The target is the Ssb-like OB fold domain-containing single-stranded DNA binding protein of Nitrososphaerota.

Target sequence: MFNRIKLSEAEIPISQVQNQRNKINTRGTLKSKGEVRNVNMRAGGTIDVCDAVLSDDSGEIKLTLWGEDIAKVKEGDTIVIKNGYTNSFKGEVSLTKGKFGEMTVNP

Starting binder sequence: DKEYEEFQVLVEEILSLLFEVKELLKKLKKADKKEKKKILKKLRKLRRRIKRYFKIAKKEGFEDFNQFLYEEADDLIDEFDELQ

A model of the two together, with the target as the first chain:
């Protein structure tokens, strides 16, 4: 009874996230959390960004966290993303909750 | 990497503008005539800002980074244009 997928919620395993651009529903464990960086916005001001690693039995993916979401999570947490999106930079895919999505911690 | 950070910020800023447009379009559906006029004025300003950011993305070579953002922006701009 391992590696079950909850099809009723339309969640996909993390190994499949890289194949989809938006409307991503997935969950995993926060395996690691990188350094927080304070970056300048073109619109003015600054914002914090942090790249983390989200994993399940199928694989891992980079998770980009912005602003107040950074402090909401720690290594070992269960993270659920609804309506997330991916972007790609030099072939490396990253998952983000984005403004349109939702993140739930330890549901 | 500085280029990676610039990419991350640009995508996040575009997404934030698209989110604001989407929220204003929701309000427009429920707005009376007076409030609708105010919302349309804000939407026109946001459309110009979004177009400018996509020009920046193209100039810096980030244009193929996320087809979703282009499709979402086109859909929202088309919806706005139909309401004018």

All structures and binding outcomes here are computer predictions, not measurements.

The first candidate makes two edits to the binder, Glu3→Asp and Phe68→Asn. Glu3, in helix 1, lies against the target's Phe89 and forms a salt bridge with Lys90, while Phe68, in helix 3, rests on Asn22 and Tyr85. The substitutions are predicted to be neutral for affinity, so the starting binder remains the working design. Asp3 loses the salt bridge and Asn68 shifts to the target's Arg21. New hydrogen bonds elsewhere may offset the losses.

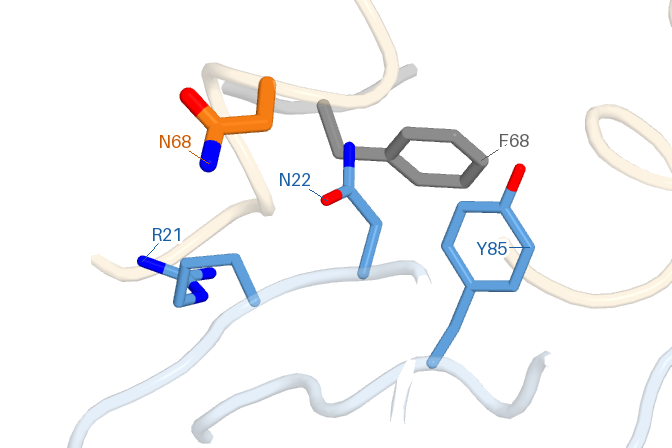
Phe68→Asn near the target's Arg21, Asn22 and Tyr85, with the old side chain gray, the new one orange and target residues blue. In every panel, a dashed line is a polar contact in that particular model; the description keeps to bonds found in a majority of the models.

Glu5→Trp and Lys22→Leu both fall in helix 1. Glu5 pairs with the target's Arg37 and touches Val39, and Lys22 lies on Phe100. This variant is predicted to perform worse than the working design. Leu22 keeps its contact, but Trp5 trades the salt bridge for packing on the target's Arg37, Val49 and Asp51. The bulky ring may disrupt this polar patch, since the binder's Gln8 also loses its hydrogen bonds there.

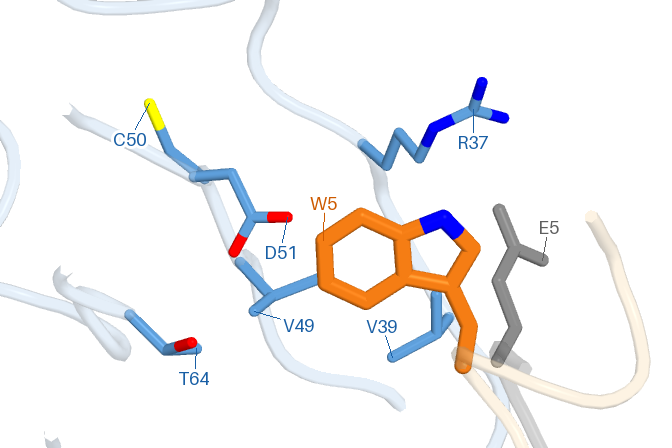
Glu5→Trp with the target's Arg37, Val39, Val49 and Asp51.

The next candidate combines Val9→Asn with Lys22→Ile. Val9 sits on the target's Val39 and Met41, and Lys22 on Phe100. In the model it looks like a far worse binder. Ile22 still meets Phe100, while Asn9 bonds to the backbone of the target's Asn40 and leaves Val39. A polar amide probably suits this greasy patch poorly, though either edit could be responsible.

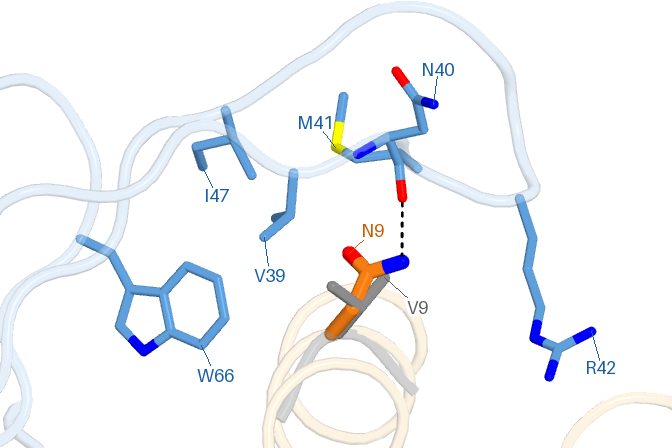
Val9→Asn with the target's Val39, Asn40 and Met41.

Gln8→Glu, Ser16→Thr and Lys22→Arg come together. Gln8 hydrogen bonds to the target's Arg37 and Asp51 and packs on Trp66; Ser16 grazes Lys99, and Lys22 meets Phe100. The edits leave predicted affinity about the same and are not kept. Glu8 brings a negative charge near the target's Asp51 but finds hydrogen bonds to Thr64 and Ser94, which may compensate. The other two positions keep their contacts.

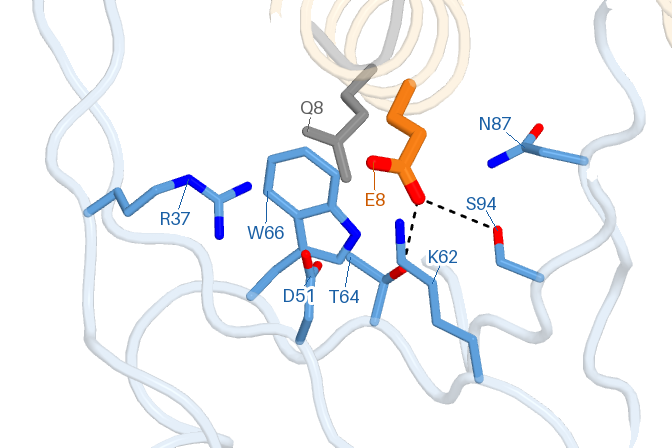
Gln8→Glu with the target's Arg37, Asp51, Thr64, Trp66 and Ser94.

Leu15→Gly is paired with Phe62→Val. Leu15, in helix 1, lies across the target's Tyr85, Gly98, Lys99 and Phe100, and Phe62, in a loop, just brushes Phe89. The variant is computed to perform on par with the working design, which stays unchanged. Gly15 makes almost no contact and Val62 none that lasts, so the leucine may contribute less than its position suggests.

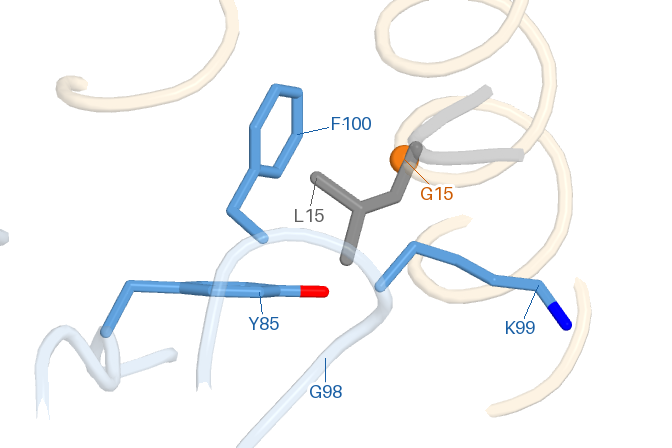
Leu15→Gly with the target's Tyr85, Gly98, Lys99 and Phe100.

Another candidate carries Tyr4→Glu, Gln8→Tyr and Glu13→His in helix 1. Tyr4 hydrogen bonds to the target's Asp51 and Lys62 and packs on Phe89. Gln8 bonds to Arg37 and Asp51, and Glu13 to the backbone of Arg42 and Ala43. It looks like a far weaker binder in the prediction. The model cannot place it reliably on the target, perhaps because several polar anchors change at once.

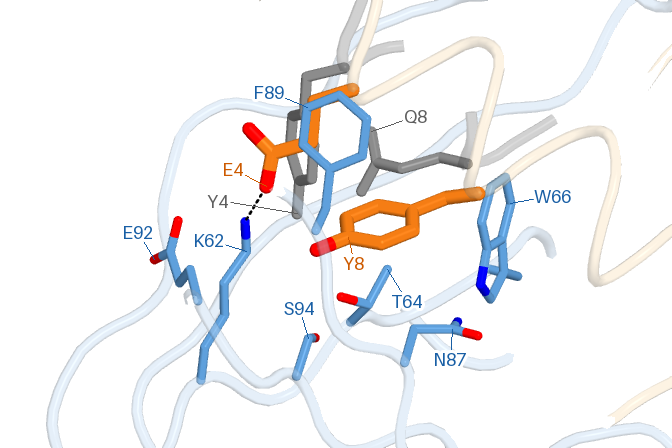
Gln8→Tyr and Tyr4→Glu with the target's Lys62, Trp66, Asn87 and Phe89.

Gln8→Asn and Glu13→Tyr revisit two of those sites, where Gln8 links the target's Arg37 and Asp51 and Glu13 lies along Met41, Arg42 and Ala43. The substitutions reduce predicted affinity. The shorter Asn8 bonds to the target's Asn87 instead, and Tyr13 only rests on Ala43. Losing the original hydrogen bonds at both sites is a plausible cause.

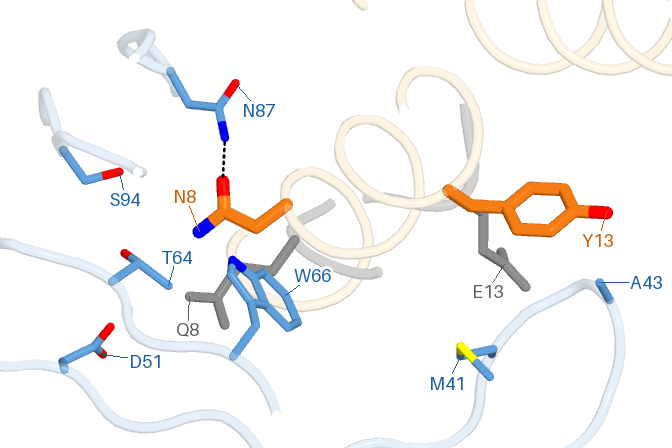
Gln8→Asn and Glu13→Tyr with the target's Met41, Ala43, Asp51, Trp66 and Asn87.

Phe7→Ile accompanies Glu13→Gln. Phe7, in helix 1, covers the target's Asn87 and Phe89, and Glu13 bonds to the backbone of Arg42 and Ala43. The variant is modelled to perform worse than the working design. Ile7 reaches only Phe89, and Gln13 loses the bond to Ala43. The missing ring, or the missing negative charge beside the target's Arg42, could explain the drop.

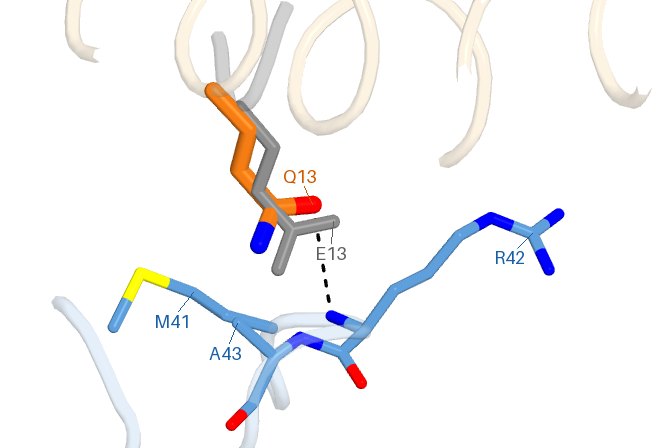
Glu13→Gln with the target's Met41, Arg42 and Ala43.

The next edits are Phe19→Glu and Phe62→Ile. Phe19, in helix 1, packs on the target's Lys99 and Phe100, while Phe62 skims Phe89. The computed result is a worse binder. Glu19 touches Phe100 but forms no salt bridge with Lys99, and Ile62 only grazes Ser88. This surface of the target seems to prefer a ring to a complementary charge.

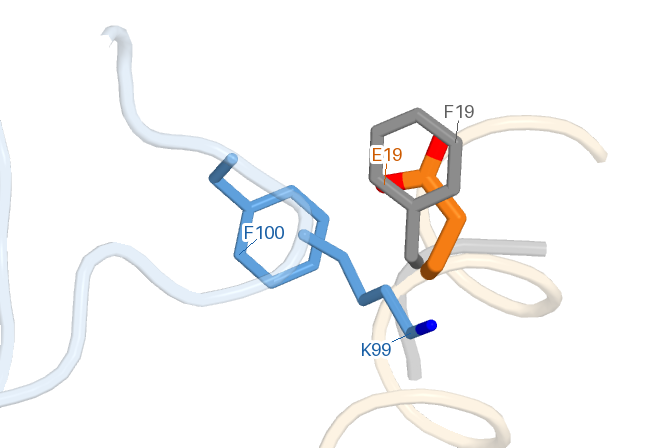
Phe19→Glu with the target's Lys99 and Phe100.

Phe7→Tyr is tried with Asp75→Glu. Phe7 rests on the target's Asn87 and Phe89, and Asp75, in helix 3, has no stable contact. The substitutions enhance predicted affinity, and this candidate becomes the working design. Tyr7 keeps the aromatic packing and adds a hydroxyl that can bond to the target's Asn87, while Glu75 stays off the interface. That points to the tyrosine, although neither edit is tested alone.

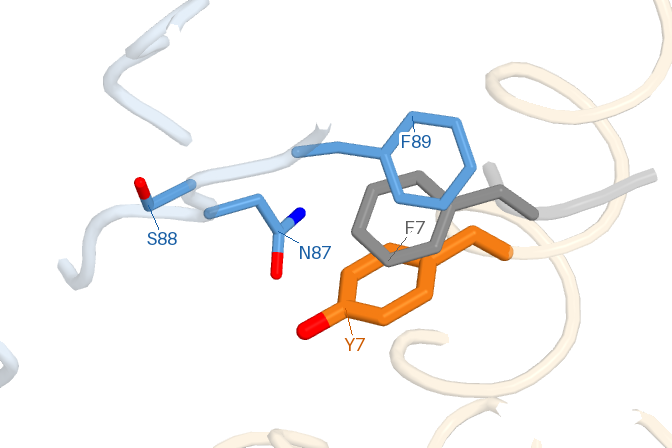
Phe7→Tyr with the target's Asn87, Ser88 and Phe89.

Glu12→Asp comes with Asp64→Gly. Glu12, in helix 1, packs on the target's Trp66 and now hydrogen bonds to Tyr85; Asp64, in a loop, brushes Arg21. The variant is predicted to perform far worse than the working design. Asp12 still meets Trp66 but loses the bond, and Gly64 has no lasting contact. A short, charged side chain may fit poorly beside the tryptophan, and glycine may loosen the loop.

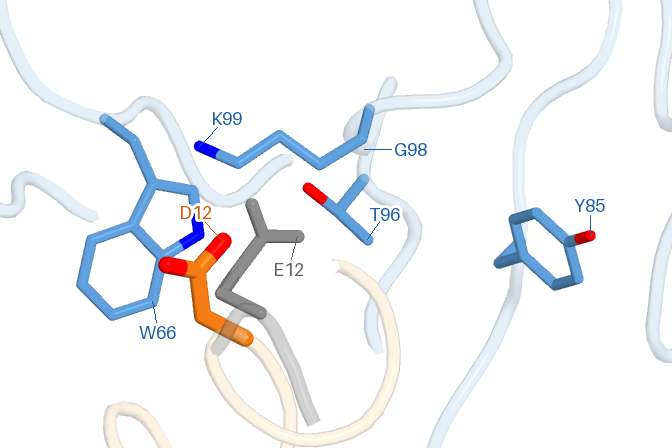
Glu12→Asp with the target's Trp66 and Tyr85.

Glu12→Phe and Lys22→Tyr change the residue between the target's Trp66 and Tyr85 and the one lying on Phe100. The candidate looks like a better binder in the model and becomes the working design. Phe12 gives up the hydrogen bond but packs on the target's Ile47 and Trp66, and Tyr22 meets Phe100. Both place a ring against a nonpolar surface, so either may contribute.

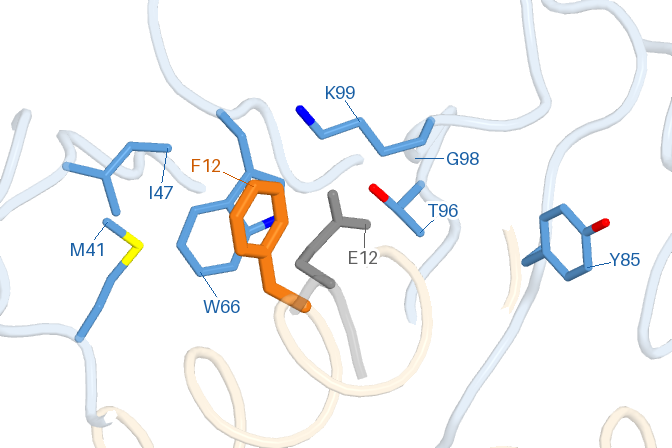
Glu12→Phe with the target's Ile47, Trp66 and Tyr85.

The following candidate has Val9→Leu, Leu15→Asp and Glu72→Leu. Val9 touches the target's Val39 and Met41, Leu15 now packs only on Tyr85, and Glu72, in helix 3, has no regular partner. The substitutions raise predicted affinity, and all three are carried forward. Leu9 rests on the target's Met41, and Leu72 reaches Phe100. Asp15 hydrogen bonds to Tyr85 and the backbone of Lys99, and the binder's Asn66 engages the target's Tyr85 and Asn87. The gain probably reflects some mix of these polar bonds and the added packing.

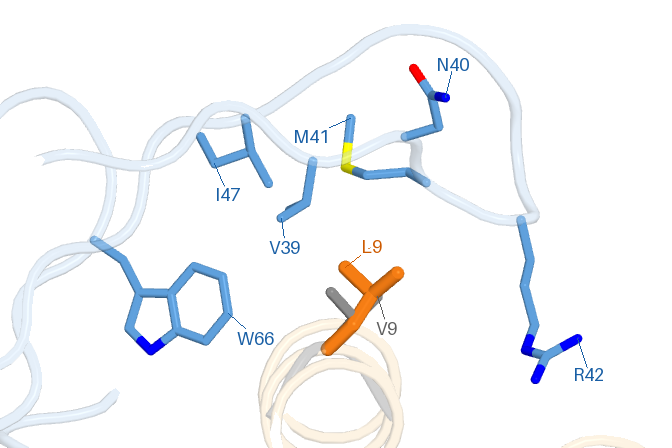
Val9→Leu with the target's Val39, Met41 and Trp66.

Asp15→Gly and Phe19→Asp alter neighboring turns of helix 1. Asp15 bonds to the target's Tyr85 and Lys99, and Phe19 covers Lys99 and Phe100. The variant is computed to perform far worse than the working design. Gly15 scarcely reaches Tyr85, Asp19 touches only Phe100, and the binder's Tyr22 loses its contact. Glycine was tolerated in place of Leu15, so the likely costs are the aspartate's bonds and the Phe19 ring.

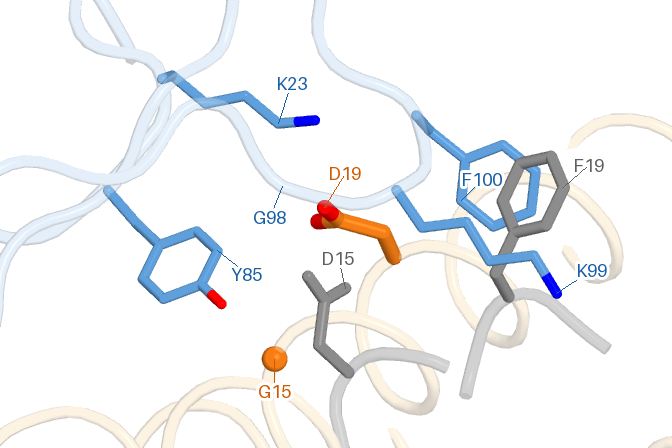
Asp15→Gly and Phe19→Asp with the target's Tyr85, Gly98, Lys99 and Phe100.

Tyr4→Glu and Gln8→Tyr return, this time with Glu13 intact. Tyr4 bonds to the target's Asp51 and Lys62, and Gln8 to Arg37 and Asp51. The prediction makes this a worse binder than the working design. Glu4 forms a salt bridge with the target's Lys62 but sits near the like-charged Glu92, and Tyr8 moves to Asn87, Phe89 and Ser94. These contacts apparently do not make up for the original hydrogen bonds.

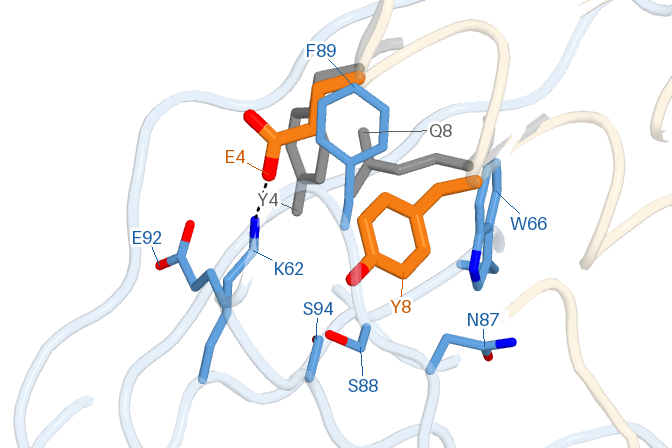
Gln8→Tyr and Tyr4→Glu with the target's Lys62, Asn87, Phe89, Glu92 and Ser94.

Gln67→Asn and Leu69→Val shorten two side chains in helix 3, which lie on the target's Arg21 and Tyr85 respectively. The substitutions sharply reduce predicted affinity. Asn67 keeps its contact, but Val69 falls short of Tyr85, and the binder's Asp15 and Asn66 lose their hold on that ring too. Leu69 may therefore support the whole cluster.

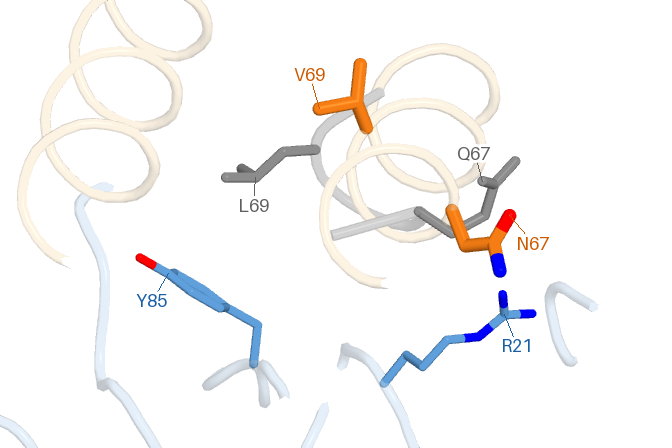
Gln67→Asn and Leu69→Val with the target's Arg21 and Tyr85.

Asp15→Ser and Phe19→Ser replace the residue bonded to the target's Tyr85 and Lys99 and the ring on Lys99 and Phe100. The variant is expected to perform worse than the working design. Ser15 makes only glancing contacts, and Ser19 keeps both partners but offers much less surface. Lost hydrogen bonds and thinner packing are both plausible causes.

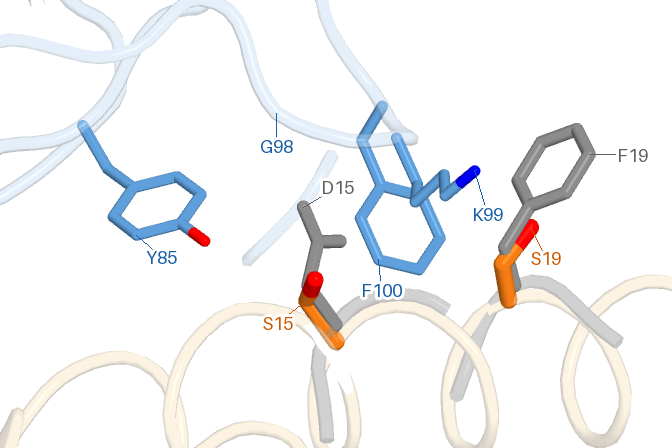
Asp15→Ser and Phe19→Ser with the target's Tyr85, Gly98, Lys99 and Phe100.

The best design overall carries Phe7→Tyr, Val9→Leu, Glu12→Phe, Leu15→Asp, Lys22→Tyr, Glu72→Leu and Asp75→Glu. It is predicted to bind far better than the starting binder, with a confidently modelled interface.

Final binder sequence: DKEYEEYQLLVFEIDSLLFEVYELLKKLKKADKKEKKKILKKLRKLRRRIKRYFKIAKKEGFEDFNQFLYELADELIDEFDELQ

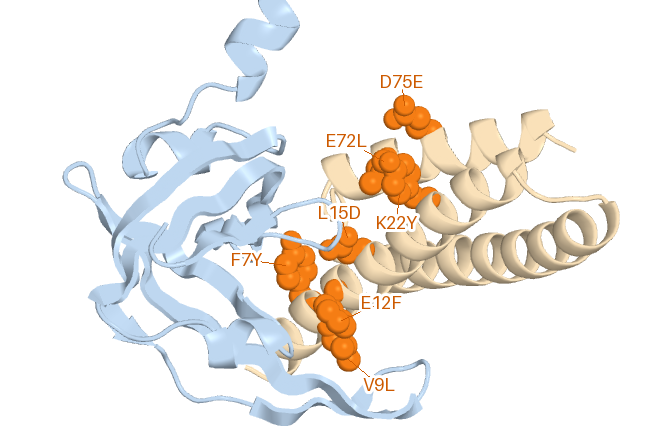
The final complex, with the target pale blue, the binder pale orange and the side chains that differ from the start shown as orange spheres.

The predictions favor a binder whose first helix carries most of the interface, though every preference is inferred from edits made in combination. Near the start of that helix, Tyr4, Glu5 and Gln8 complement the target's Arg37, Asp51 and Lys62, and Tyr7 covers Asn87 and Phe89. In the middle, the target's Met41, Ile47 and Trp66 suit a nonpolar residue at binder position 9 and a ring at 12. Acidic residues fit at 13 and 15, where they bond to the target's backbone at Arg42 and Lys99. Farther along, the target's Phe100 favors the binder's Phe19, Tyr22 and Leu72, while Asn66 and Leu69 help enclose the target's Tyr85.

The predictions argue against bulky rings at binder positions 5 and 8, a polar residue at 9 and a short acid at 12. They also disfavor replacing Glu13, putting small or acidic residues at 19, and shortening Leu69.